Designing a minibinder against a bacterial nucleotidyl transferase domain protein

The starting design is a 94-residue minibinder that lays its fifth strand along the target, a bacterial polymerase nucleotidyl transferase domain-containing protein, and rests its second helix on a hydrophobic patch nearby.

Target sequence: MLTSGEILTFLRNNKLTLKNKYFVTEIGLFGSFARDEQNENSDIDFLVIFEPDTPDLYSVEKELKEYLKNHFNREVDISAKKWINPVFKPLILKEAVYA

Starting binder sequence: MSEEILERFREIYEFVKEKLRDYLSDYFISDDGVYIIIFFKKMKMIIQARKNGTFKLRLFGSPGDKENHLRMTFNEGEVESIKEFIEVAVEASQ

On that strand, binder L70 and M72 sit against target F30. Binder F85 and V88 in the helix, together with M43 and L59 in the sheet, surround target F88. The binder's R50, K56 and R71 form salt bridges along an acidic stretch made of target D43, D77 and E61. Every structure and binding effect described here is computed, not measured.

Each trial modifies the current lead, meaning the best design so far, and mutations are always in the binder.

Trial 1 is G61→N, at a loop glycine with no stable target contact. Predicted affinity rises, and the variant becomes the current lead. The asparagine hydrogen-bonds to the backbone of target W83, while binder H69 takes over from E67 in leaning on that tryptophan. The amide probably helps by anchoring the loop where glycine has no side chain to offer.

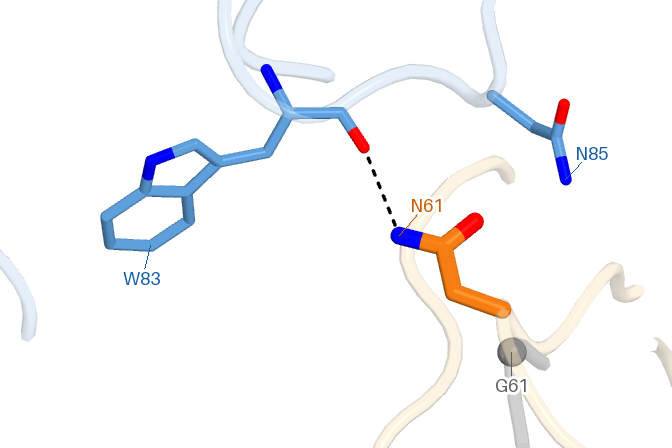
G61→N beside target W83 and N85, with the old residue in gray, the new one in orange and the target's residues in blue. Throughout, dashed lines are the polar contacts of just the one model drawn; the description keeps to bonds found in a majority of the models.

Trial 2 is M72→A + F85→Y. The methionine touches target F30, and the phenylalanine covers target F88, L91 and I92. The pair is predicted to be harmless but brings no gain, so the lead stays. Alanine only grazes target F30 and D45, and tyrosine keeps target F88 and L91. The methionine's packing may be dispensable, or the two effects may cancel.

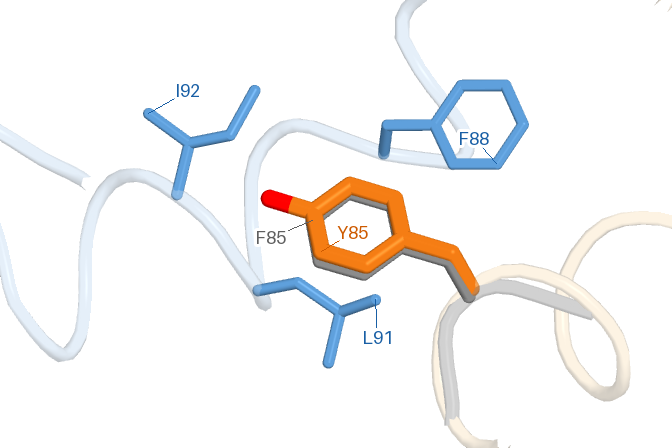
F85→Y with target F88, L91 and I92.

Trial 3 makes L59→F + M72→S + F85→P, changing strand residues that meet target F88 and F30, respectively, and the helix residue over the hydrophobic patch. Predicted affinity falls sharply. The variant cannot be placed reliably on the target, so its contacts are unknown. Proline is a plausible cause, since it lacks the backbone NH that a helix needs, but it is not tested alone.

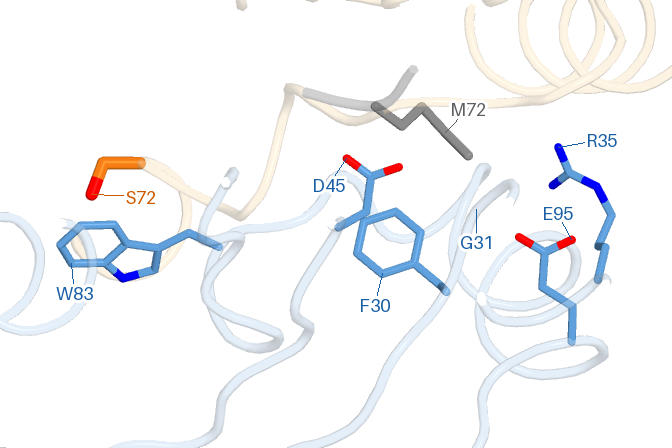
M72→S, with the variant overlaid on the earlier design's pose, among target F30, G31, R35, D45, W83 and E95.

In trial 4, N75→T replaces a loop residue that hydrogen-bonds to the backbone of target E37. The design ranks about the same and is not kept. Threonine merely brushes target E37, N39 and S42, which suggests that the lost bond contributes little.

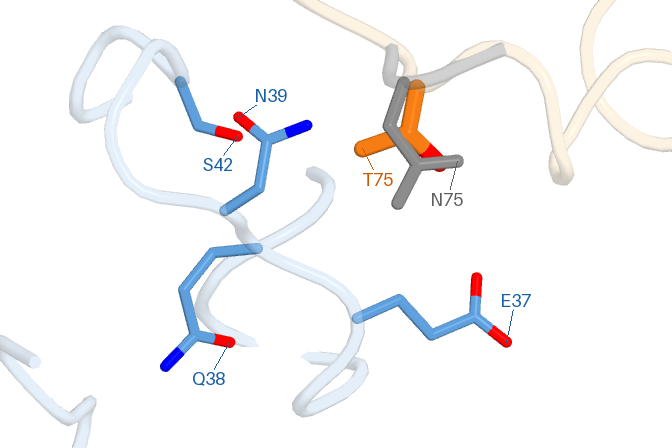
N75→T near target E37, Q38, N39 and S42.

Trial 5 is L59→F + R71→Y. The leucine lies against target F88, and the arginine, on the fifth strand, pairs with target D77 in the current lead. Predicted affinity is lower. Phenylalanine still meets target F88, while tyrosine rests on target D77 and makes a backbone hydrogen bond to target S79. Either the missing salt bridge or the extra bulk at position 59 could be responsible.

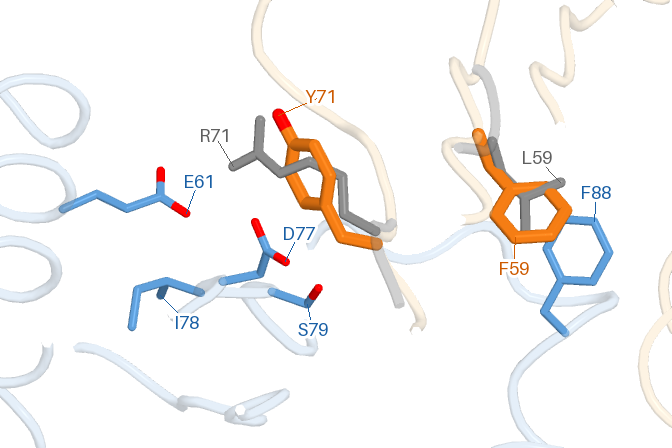
L59→F + R71→Y with target E61, D77, I78, S79 and F88.

Trial 6, R50→I + F74→W, alters two strand residues, one salt-bridged to target D43 and the other resting on target R35. It ranks far lower. Isoleucine finds no lasting partner, and tryptophan, despite its size, hardly reaches target R35. Losing the charge pair is a likely cost, though poorer ring packing may add to it.

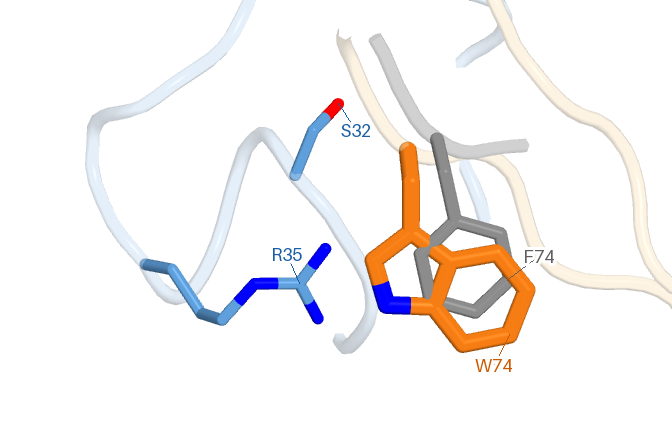
F74→W beside target S32 and R35.

Trial 7 is R71→N + S81→I. The arginine pairs with target D77, and the serine, in the second helix, only skims target R35. Predicted affinity is essentially unchanged, and the lead stands. Asparagine loses the salt bridge but stays against target D77, with a backbone hydrogen bond to target S79. Isoleucine settles onto target R35, and that added packing may offset a loss at position 71.

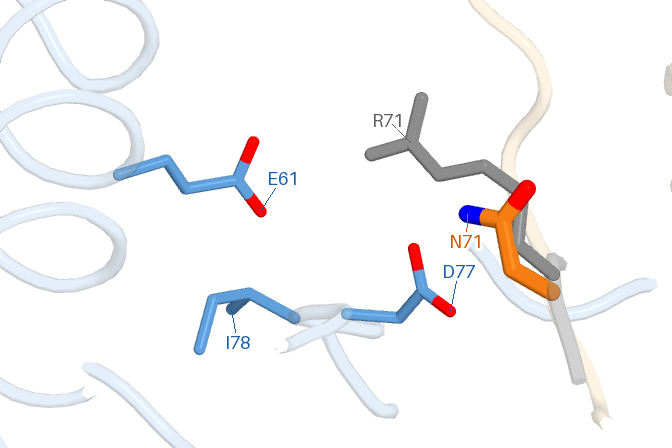
R71→N with target E61, D77 and I78.

In trial 8, R50→E + E84→T changes the partners of target D43 and K94, the latter from a position on the helix. The combination is predicted to be very harmful. Both salt bridges disappear, although threonine retains the contact with target L91. Glutamate at position 50 holds nothing steadily, as one might expect of a negative charge near an acidic surface, but the damage cannot be divided between the mutations.

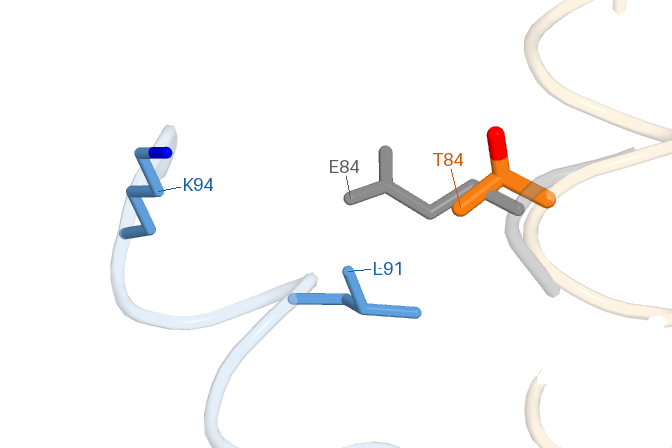
E84→T beside target L91 and K94.

Trial 9 is M43→I + L70→E + E84→K. The methionine touches target F88, the leucine nestles among target F30, I84 and I92, and the glutamate pairs with target K94. Predicted affinity falls steeply. Isoleucine keeps its contact, but lysine loses the salt bridge. Binder E70 hydrogen-bonds to the backbone of target I84 and N85 and leaves target F30 and I92. A charge in this greasy site is probably costly, because a carboxylate must shed water to enter it.

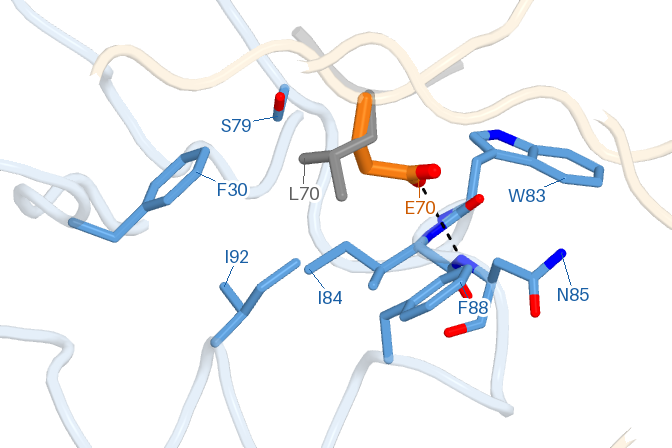
L70→E among target F30, S79, W83, I84, N85, F88 and I92.

Trial 10 makes V88→L at a helix position that touches target V87, F88 and L91. This is expected to reduce affinity. Leucine holds only target F88, and the bridge from binder E84 to target K94 is lost. Hydrophobicity alone seems insufficient here, with compact, beta-branched valine fitting the patch better.

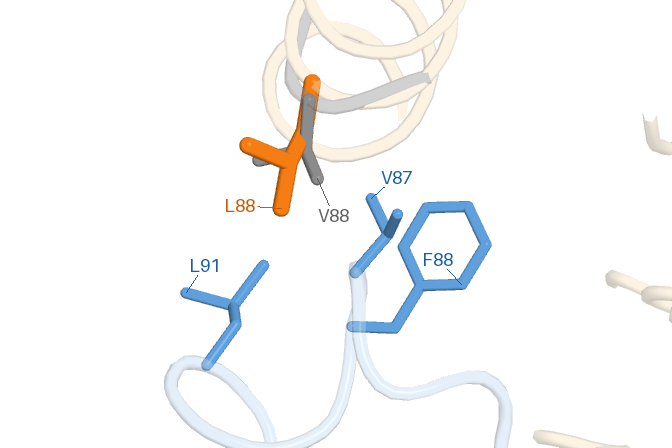
V88→L facing target V87, F88 and L91.

Trial 11 combines S81→I + F85→Y in the helix, where serine skims target R35 and phenylalanine covers target F88, L91 and I92. Predicted affinity is higher, and both mutations join G61→N in the current lead. Isoleucine lies against target R35, and tyrosine against target F88 and L91. The added packing may explain the gain, since an arginine's carbon chain can serve as a nonpolar surface. Each mutation has appeared in a neutral pair, so either their earlier partners mask a benefit or the two work together.

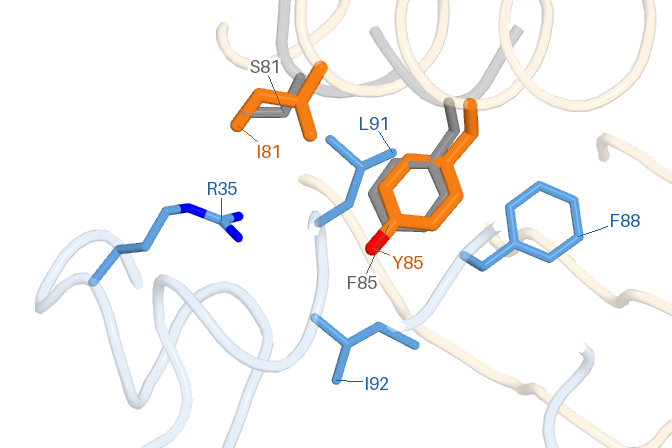
S81→I + F85→Y with target R35, F88, L91 and I92.

Trial 12 is M72→F + E78→Y. The methionine touches target F30, while the loop glutamate pairs with target R35 but sits near the like charge of target E37. The variant ranks lower. Phenylalanine spreads over target F30, G31 and D45, and tyrosine leans on target E37. However, the salt bridge is gone and binder T73 lets go of target D43, so the wider packing apparently fails to repay the polar losses.

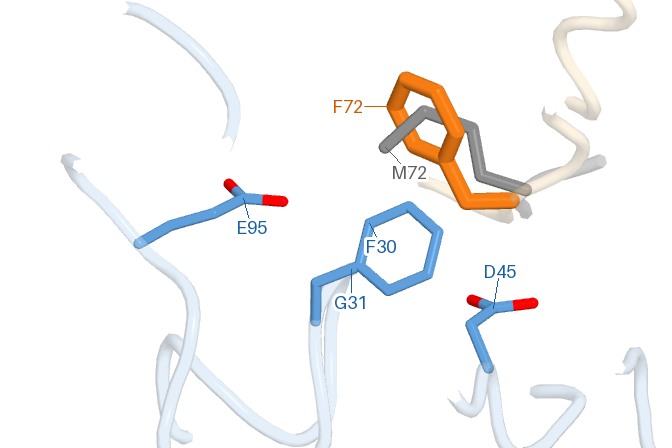
M72→F with target F30, G31, D45 and E95.

Trial 13, R50→W + E78→S + E84→Q, replaces the salt-bridge partners of target D43, R35 and K94, respectively. Predicted affinity falls. Tryptophan makes no consistent contact, serine hydrogen-bonds to target E37, and glutamine just reaches target L91. Relieving the repulsion near target E37 seems too little to make up for the broken charge pairs.

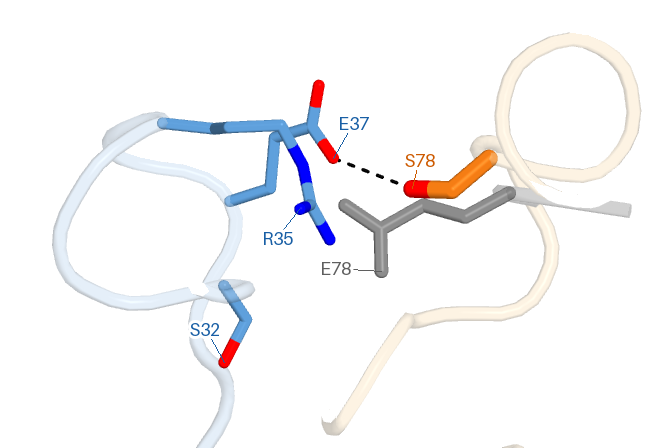
E78→S near target S32, R35 and E37.

Trial 14 puts V88→Q at the helix position facing target V87, F88 and L91. The mutation is predicted to be harmful. Glutamine keeps target F88 and L91 but, like leucine, loses target V87. With both a polar and a nonpolar replacement ranking lower, valine's shape looks like the important feature.

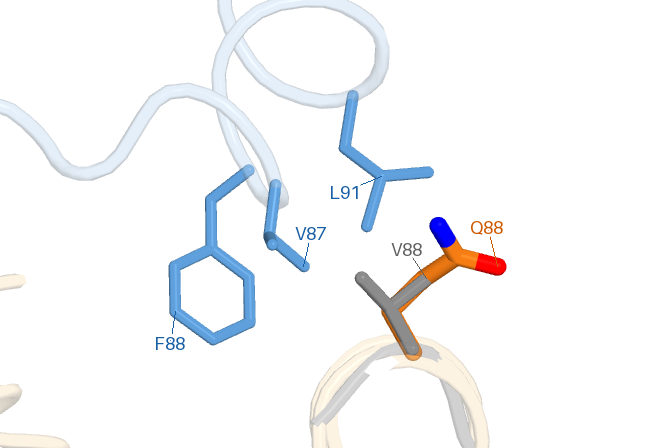
V88→Q facing target V87, F88 and L91.

Trial 15 is H69→Y + R71→M. The loop histidine rests on target W83. In this lead, the arginine pairs with target E61, touches target D77 and hydrogen-bonds to target I78 and S79. Predicted affinity is lower. Tyrosine extends across target W83, I84, N85 and F88, but methionine keeps only target D77 and S79, and binder N61 loses its bond to target W83. Again, specific polar contacts may be worth more than added surface.

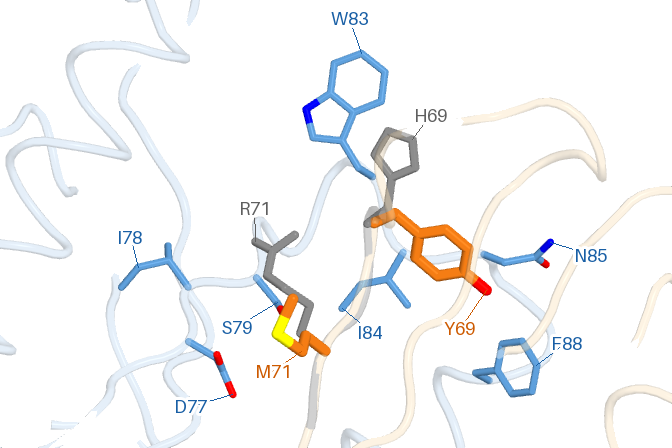
H69→Y + R71→M with target D77, I78, S79, W83, I84, N85 and F88.

Trial 16 is L70→V + F74→Y + G77→R. The leucine sits among target F30, I84 and I92, the phenylalanine now only grazes target R35, and the loop glycine has no regular partner. Predicted affinity rises, and all three enter the current lead. Valine fits against target F30, S79, W83 and I84. Tyrosine lies on target G31 and R35 and hydrogen-bonds to target E95, while arginine engages both the charge and the backbone of target E37. The gain plausibly comes from giving two target acids new partners while position 70 stays nonpolar, though no single mutation can take the credit.

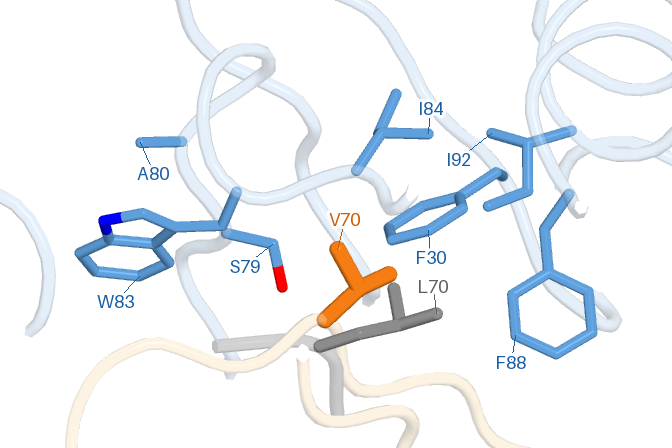
L70→V among target F30, S79, A80, W83, I84, F88 and I92.

The best design overall carries G61→N + L70→V + F74→Y + G77→R + S81→I + F85→Y. It ranks far higher than the start, and its interface is predicted with confidence.

Final binder sequence: MSEEILERFREIYEFVKEKLRDYLSDYFISDDGVYIIIFFKKMKMIIQARKNGTFKLRLFNSPGDKENHVRMTYNEREVEIIKEYIEVAVEASQ

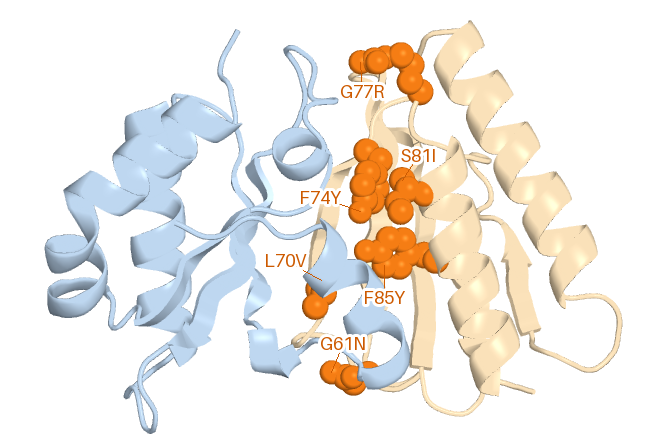
The whole final complex, with the target in pale blue, the binder in pale orange and the side chains that differ from the start as orange spheres.

Against this target, the predictions favor a closely fitted hydrophobic center. Binder M43, M45, L59, Y85, V88 and A89 enclose target F88, with valine preferred at 88 and an aromatic ring suiting 85. A nonpolar side chain at binder position 70 covers target F30 and I84, and isoleucine at 81 lies on target R35.

Around that center, they favor complementary polar groups: binder R50, K56 and R71 facing target D43, D45 and D77, binder R77 and E78 paired with target E37 and R35, binder Y74 reaching target E95, and binder N61 holding the backbone of target W83. The clearest evidence is for N61 and V88, which are tested singly. The predictions argue against longer side chains at 88 and, less certainly because the mutations come in groups, against a charge at 70, proline in the contact helix, losing R50, or trading salt bridges for bulk.